Researcher: The target is a DUF3168 domain-containing protein from a Verrucomicrobiota bacterium: MPETTTSGEQILEAVVAGPDGANRLFTVTGAANVQILASGDPDPVNPTWTFLVGPTLTRGQFYRAIAAASVASQGVSKRGVPSDYTVQINSVEADWDDESERVEVRVELFLSSSRATVNVNQLRYWVTILAQI

The starting nanobody, numbered sequentially along its chain, is: QVQLQESGGGLVQPGGSLRLSCAASGFTFSDYTMSWVRQAPGEGREWVSYIKRSGTKKYYADSVKGRFTIARDNVKNTLYLLMDSLKSDDTAVYYCARIEKTEIYHEQHLKFDVWGQGTQVTVSS

The two are predicted to dock like this:
């Protein structure tokens, strides 16, 4: 398998009001360069990746993260006729990771096909992180 | 010498429970993400669960989610798998395995660099 990496991370930070004083809001965007090649034929598969995003935060600083992701790059090789395929993001989860002290994003795909092979090469992510100052 | 030694396997009735243990030695156990992998008769190896270094992040294969619990004790250098509501489909050799260090995990293509010898779990139907 080719190595997977993240790239192009951008972080926007703002100070926002919260119930216990000033908080920080981070918006983090970037790409996860994944190499998923699968058919999901006859049975669907759920390729799943995790990766780290955003700044280092202590447990006491972290309040919440939410994330979205999309398939940004894919290809298909048809193996017969008729053929079809489905690629879907089943879930995108974000939570603080105590090992790295960063937010970990977990993306689960759903992939099925009939007489096709699908290559997913890139996901793009958007993550909002709320933290205490 | 790096070693993983499983124990706790056996014969159990459907609906029963079993607790597997894996004793680690020869490496700093708390530095590694650890996993259980199983192999049913005539089948390839199937990832069951993994647990990150601190024990707070745990992930499960869909086939065992809600029934199995992975845990670790970093003081005793021991990995655990609590198996509840066992089914005949759970019959397999269960291996303790150490995941190769990485910053990015692909659950369907986890790489393991140390394996135990395995312990047999048999669920009689």
């Amino acid at each position: 398998m080719p190595e997977t990496t993240t790239s192009g991370e951008q972080i926007l930070e703002a100070v926002v009001a919260g119930p216990d004083g000033a908080n920080r809001l981070f918006t983090v965007t970037g790409a996860a360069n994944v190499q998923i090649l699968a058919s999901g034929d006859p049975d669907p598969v759920n390729p799943t990746w995790t990766f780290l995003v955003g700044p280092t935060l202590t447990r006491g600083q972290f309040y919440r993260a939410i994330a979205a992701a999309s398939v940004a790059s894919q290809g298909v090789s048809k193996r017969g006729v008729p053929s079809d395929y489905t690629v879907q993001i089943n879930s995108v989860e974000a939570d603080w990771d105590d090992e790295s002290e960063r937010v970990e994003v977990r993306v689960e795909l759903f992939l099925s096909s009939s007489r096709a092979t699908v290559n997913v090469n890139q996901l793009r992510y958007w993550v909002t992180i709320l933290a205490q100052i | 010498q790096v070693q993983l030694q499983e124990s706790g396997g056996g014969l159990v009735q459907p609906g029963g429970s079993l607790r597997l243990s894996c004793a680690a030695s020869g490496f700093t156990f708390s530095d590694y993400t650890m996993s259980w992998v199983r192999q049913a008769p005539g089948e390839g190896r199937e990832w069951v669960s993994y647990i990150k270094r601190s024990g707070t992040k745990k992930y499960y294969a869909d086939s065992v989610k809600g029934r199995f619990t992975i845990a670790r004790d970093n003081v005793k250098n021991t990995l655990y798998l609590l198996m509840d509501s066992l089914k005949s489909d759970d019959t397999a050799v269960y291996y303790c395995a150490r995941i190769e260090k990485t910053e990015i995990y692909h659950e369907q293509h986890l790489k393991f660099d140390v394996w135990g010898q395995g312990t047999q779990v048999t669920v009689s139907s």

Modeller: All the structures and changes in binding here are computed predictions, not measurements.

Researcher: The first trial is E107→W, in the binder's CDR3. What happens?

Modeller: Predicted affinity decreases. The glutamate pairs backbone to backbone with target T48, rests against it, and forms a salt bridge with target R106. Tryptophan adds bulk and cannot make that bridge, which may be why the variant has no reliable pose. The starting design remains the current lead.

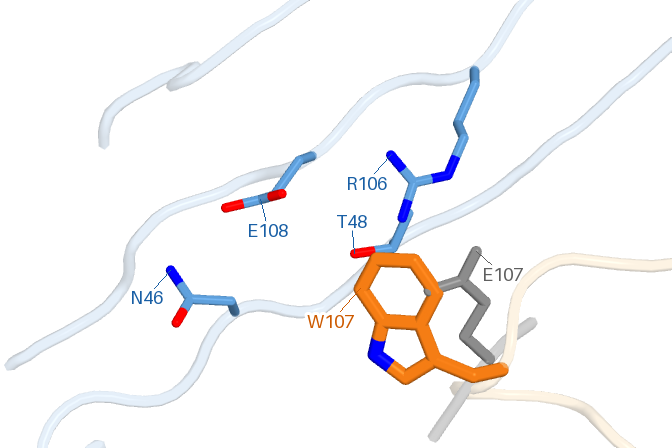
E107→W overlaid on the earlier pose, with the old side chain gray, the new one orange, and target N46, T48, R106 and E108 blue. The close-ups each come from a single predicted structure, whose polar contacts are dashed; the text goes by what most predictions agree on, which may be fewer bonds.

Researcher: What about Q108→N, next door?

Modeller: This also decreases predicted affinity. The glutamine hydrogen-bonds to the backbone of target N46 and T48 and lies against P47. Asparagine keeps the amide but is one carbon shorter, so it may not reach, though its placement is too uncertain to tell.

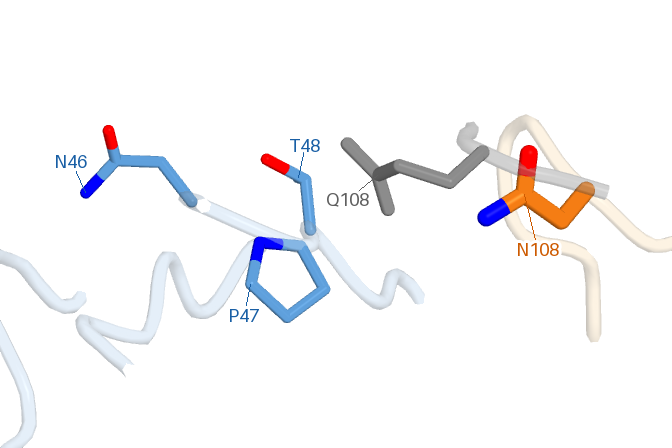
Q108→N beside target N46, P47 and T48.

Researcher: And T56→D in CDR2, together with K101→H in CDR3?

Modeller: Predicted affinity increases greatly, and both mutations enter the current lead. Position 56 trades a hydrogen bond to target D98 for a faint contact with target R59. H101 grazes target L52, E99 and S100, where lysine has no steady partner.

Elsewhere, binder E103 gains a backbone pairing with target L52, and binder R53 settles against target D98. However, binder Y59 loses its hydrogen bond to target E104, and binder D62 approaches the like-charged target E108. The added pairing may help, but neither mutation can be credited alone.

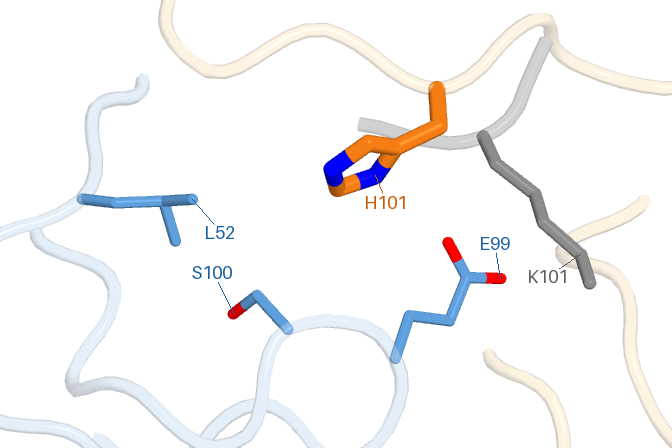
K101→H near target L52, E99 and S100, with the old binder overlaid on the new pose.

Researcher: How does F112→Y, late in CDR3, fare?

Modeller: It increases predicted affinity and is carried forward. The mutation adds a hydroxyl to the ring, but neither residue touches the target consistently, so the contacts do not explain the gain.

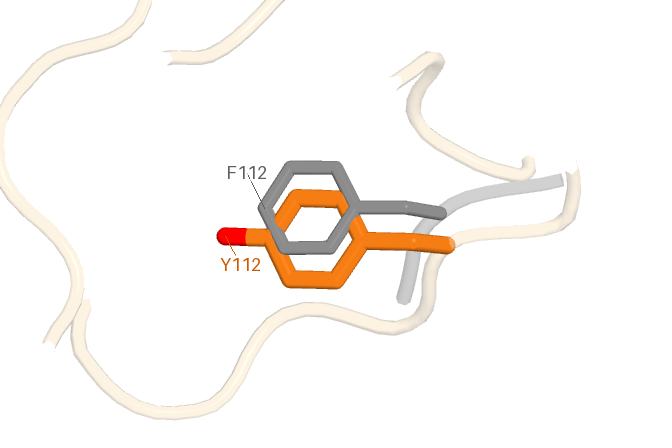
F112→Y, with no target residue close enough to draw.

Researcher: What comes of Y59→N in CDR2 with H101→Y in CDR3?

Modeller: A decrease in predicted affinity. In the current lead, H101 lies against target E99 and hydrogen-bonds to it, whereas tyrosine only brushes target L52 and S100. N59 keeps the contact with target R106, but binder R53 stops packing against target D98. Either mutation could be responsible.

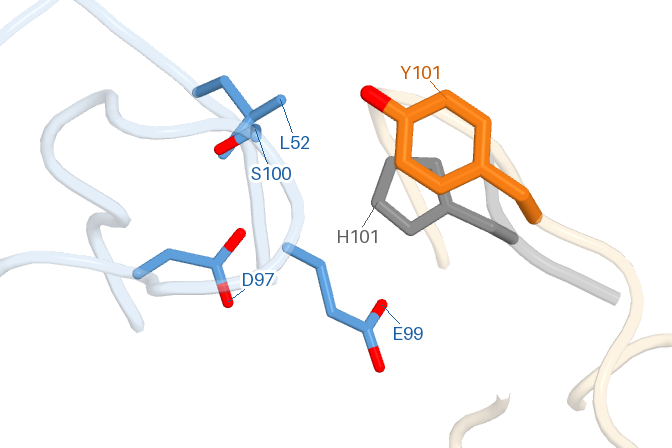
H101→Y among target L52, D97, E99 and S100.

Researcher: What does I104→Y do in CDR3?

Modeller: Predicted affinity decreases sharply. The isoleucine nestles among target T4, T5, A32, W49 and F51, a largely nonpolar patch. The tyrosine variant cannot be placed with confidence, and its ring is plausibly too large for that space.

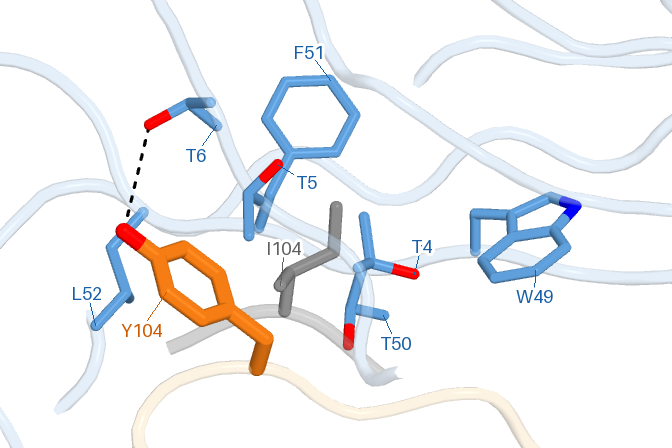
I104→Y with target residues including T4, T5, W49 and F51.

Researcher: And I104→L, combined with its neighbour E103→D?

Modeller: The pair brings a large decrease in predicted affinity. D103 preserves the backbone pairing and packing with target L52. Leucine still meets target T4, T5, W49 and F51 but misses A32, and binder Q108 loses hydrogen bonds to target T48 and the N46 backbone. Different branching may shift the loop, although the shorter acid could also contribute.

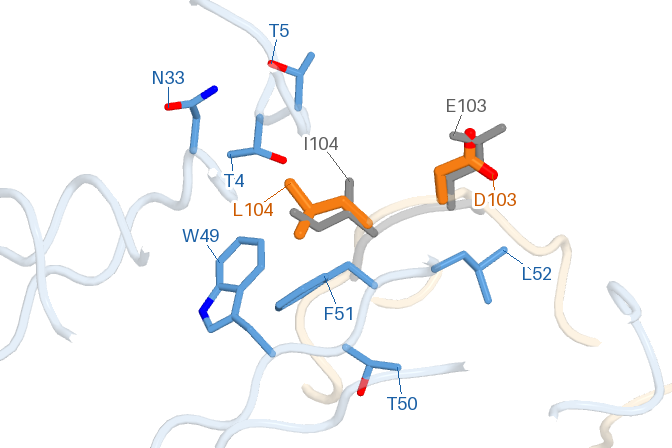
I104→L and E103→D near target T4, T5, W49, F51 and L52.

Researcher: How about E107→Y?

Modeller: Predicted affinity decreases steeply, and no dependable pose emerges. Like tryptophan, tyrosine puts a neutral ring where glutamate lies along target T48 and bridges to target R106. Both results suggest that this site prefers a slim, negative side chain.

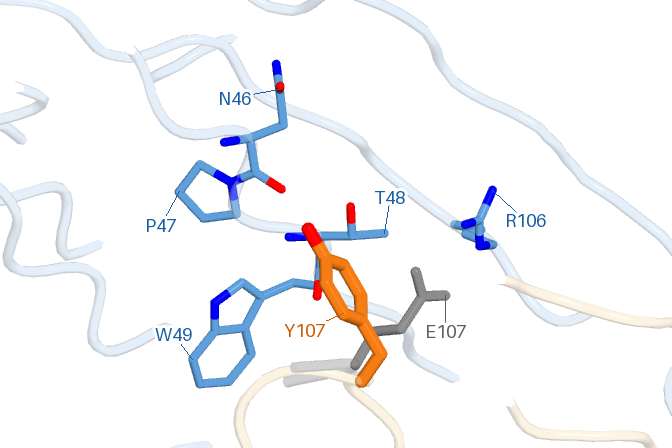
E107→Y overlaid on the earlier pose, near target P47, T48, W49 and R106.

Researcher: Suppose K57→R in CDR2 comes with Q108→S in CDR3.

Modeller: Then predicted affinity decreases. Arginine retains lysine's packing against target D95 and its hydrogen bond to the W96 backbone, while exchanging the D95 salt bridge for bridges to target D97 and E104. Binder D56 gains a bridge to target R59, and the backbone of binder S54 bonds to target D98.

Serine, however, loses glutamine's hold on target N46, P47 and T48. That loss may outweigh the gains, which would agree with Q108→N, but the mutations are not separated here.

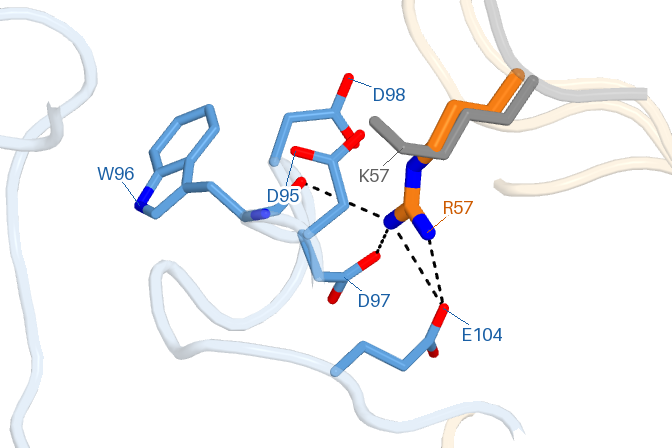
K57→R beside target D95, W96, D97, D98 and E104.

Researcher: What is the effect of I104→V alone?

Modeller: Predicted affinity decreases greatly. Valine is branched like isoleucine but has one carbon fewer. It keeps target T4, T5, W49 and F51 and loses A32, while binder Q108 gives up a hydrogen bond to target T48. Poorer filling of the patch is plausible, though these small changes only partly explain so large an effect.

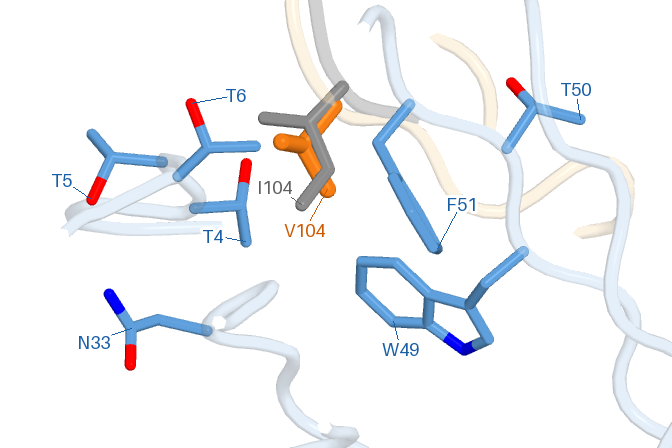
I104→V with target residues including T4, T5, W49 and F51.

Researcher: And I104→N together with Y105→N?

Modeller: They decrease predicted affinity. N104 holds only T5 of the target patch. N105 keeps the backbone pairing with target T50 and adds a hydrogen bond to it, but lacks tyrosine's packing there and its bond to target E104. Binder Q108 loses a bond to target T48, while the backbone of binder S54 gains one to target D98. Lost nonpolar contact probably hurts, but the contacts leave unclear why this costs less than valine does.

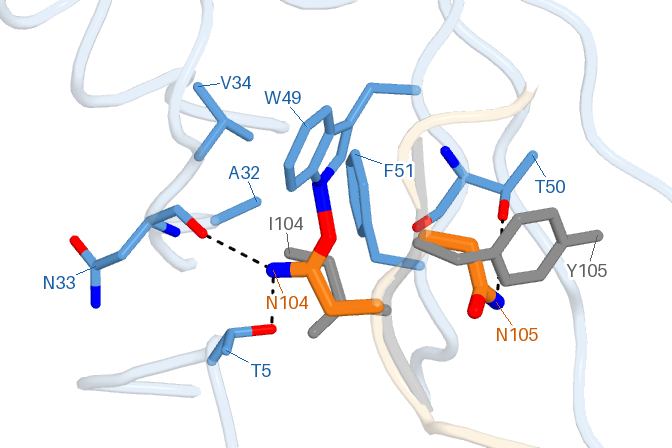
I104→N and Y105→N near target T5, A32, W49, T50 and F51.

Researcher: Back in CDR2, what follows from K57→E?

Modeller: A steep decrease in predicted affinity, with no trustworthy pose. Lysine bridges to target D95 and donates a hydrogen bond to the W96 backbone. Glutamate can do neither, and the acidic stretch around target D95 and D97 probably repels it.

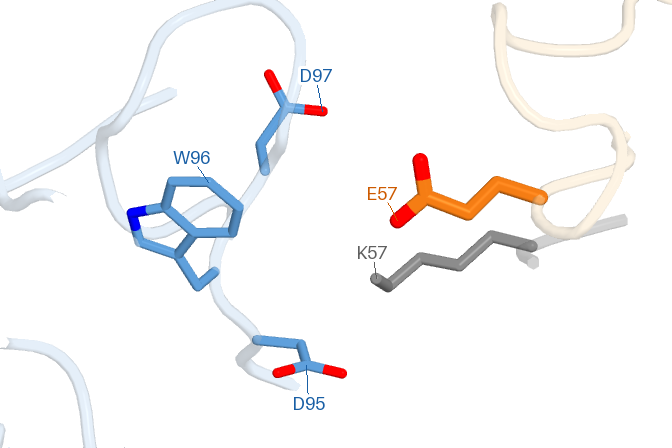
K57→E beside target D95, W96 and D97.

Researcher: How does I99→V, at the start of CDR3, compare?

Modeller: Predicted affinity increases, so V99 joins the current lead. Neither residue has a lasting contact with the target. The smaller side chain might help the loop settle, but the contacts offer no explanation.

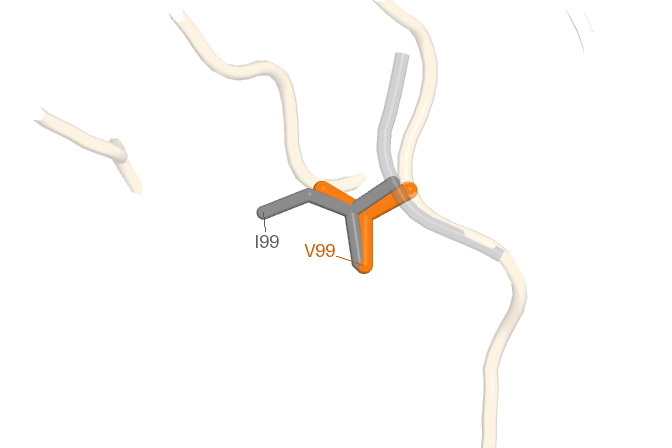
I99→V, with no target residue near enough to show.

Researcher: What about R53→G in CDR2 plus E107→R in CDR3?

Modeller: Predicted affinity decreases heavily, and the binder's placement becomes uncertain. R53 lies against target D98 and E99, engaging D98 through a salt bridge and a hydrogen bond to its backbone. Glycine removes that side chain, while arginine at 107 would face the like charge of target R106. Both look unfavourable, but their shares are unknown.

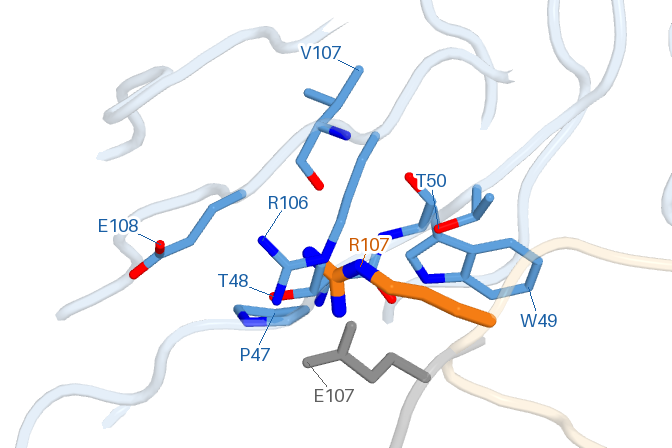
E107→R overlaid on the earlier pose, near target T48, T50, R106 and E108.

Researcher: And binder Y59→D?

Modeller: It greatly decreases predicted affinity. The tyrosine leans on target R106, which aspartate hardly reaches despite its complementary charge. Binder K57 also loses its packing against target D95, and binder Q108 its bond to the target N46 backbone. An opposite charge apparently cannot replace the ring's contact.

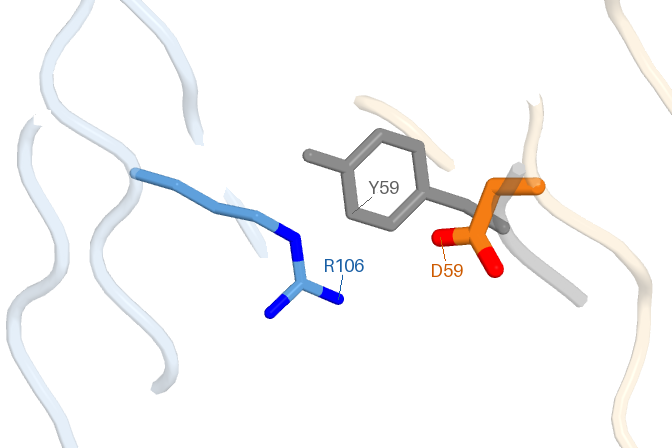
Y59→D beside target R106.

Researcher: What happens with T33→S in CDR1 and H106→P in CDR3?

Modeller: There is a large decrease in predicted affinity, and no pose is convincing. In the current lead, T33 hydrogen-bonds to target E99 and H106 rests on target W49. Serine retains a hydroxyl, whereas proline might distort the binder segment that pairs with target T48 and T50. That makes proline the likelier cause, though the trial does not isolate it.

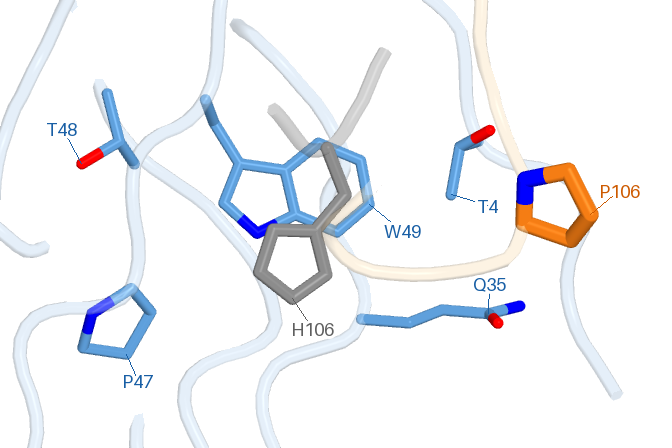
H106→P overlaid on the earlier pose, near target T4, P47, T48 and W49.

Researcher: How does Y32→K, in CDR1, turn out?

Modeller: Predicted affinity is essentially unchanged, and the current lead keeps its tyrosine. Neither side chain engages the target steadily, so the added positive charge seems to find no partner.

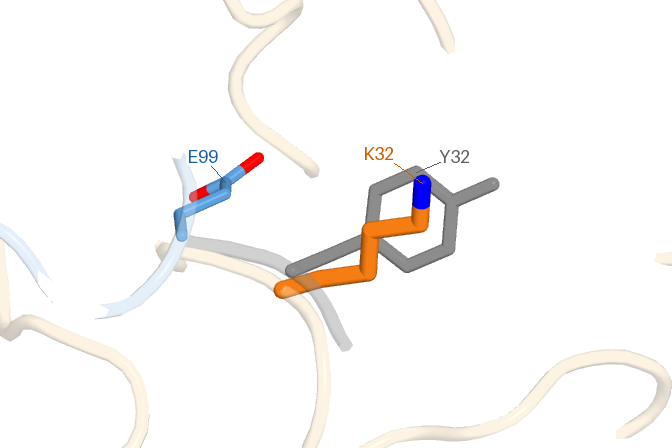
Y32→K with target E99.

Researcher: And K57→Y?

Modeller: Predicted affinity decreases sharply. Tyrosine only skims target R59, D95, W96 and D98, without lysine's salt bridge to D95 or its bond to the W96 backbone. A new bond from the backbone of binder S54 to target D98 seems not to compensate. Together with K57→E, this points to a need for positive charge.

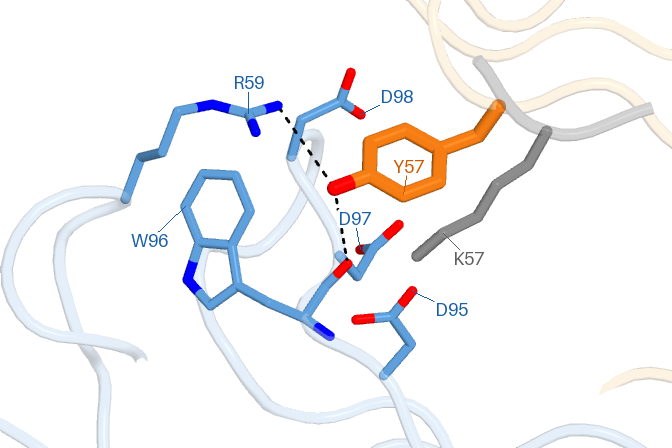
K57→Y among target R59, D95, W96, D97 and D98.

Researcher: Which design is best overall?

Modeller: The one carrying T56→D, I99→V, K101→H and F112→Y. Its predicted affinity increases greatly over the start, and its interface is modelled with confidence. Its sequence is: QVQLQESGGGLVQPGGSLRLSCAASGFTFSDYTMSWVRQAPGEGREWVSYIKRSGDKKYYADSVKGRFTIARDNVKNTLYLLMDSLKSDDTAVYYCARVEHTEIYHEQHLKYDVWGQGTQVTVSS

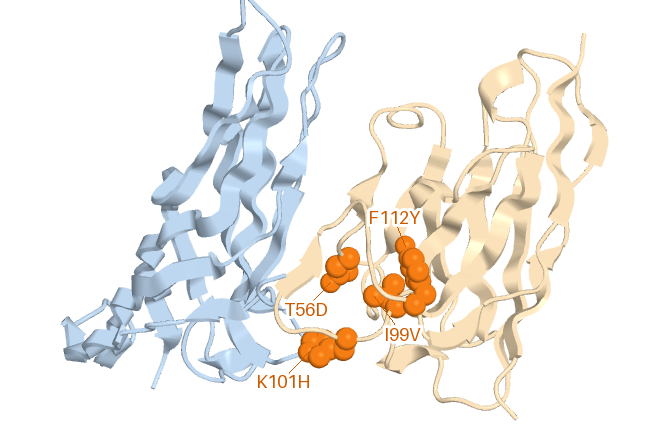
The whole final complex, with the target pale blue, the binder pale orange, and side chains that differ from the start as orange spheres.

Researcher: So what does this target want from a binder?

Modeller: The predictions favour a CDR3 that runs alongside a target strand, with binder E103, Y105 and E107 pairing backbone to backbone with target L52, T50 and T48. Their side chains add polar links: E103 to target R102, Y105 to target E104, and E107 to target R106. Between them, binder position 104 does best as isoleucine against target T4, T5, W49 and F51, and binder H106 also covers W49. Binder position 108 favours glutamine, whose amide reaches the target backbone.

At the target's acidic stretch, the predictions favour long, positive CDR2 side chains: K52 for target D97 and E104, R53 for D98, and K57 for D95. Binder Y59 supplies a ring against target R106, and binder T33 a hydrogen bond to target E99. D56 and H101 are favoured in the binder as a pair, and V99 and Y112 help without steady target contact.

The predictions argue against aromatic residues at binder position 107, shorter side chains at 108, an acid at 59, loss of the positive charge at 57, and even modest reshaping of I104. On the weaker evidence of paired mutations, they also discourage glycine at 53, proline at 106 and arginine at 107.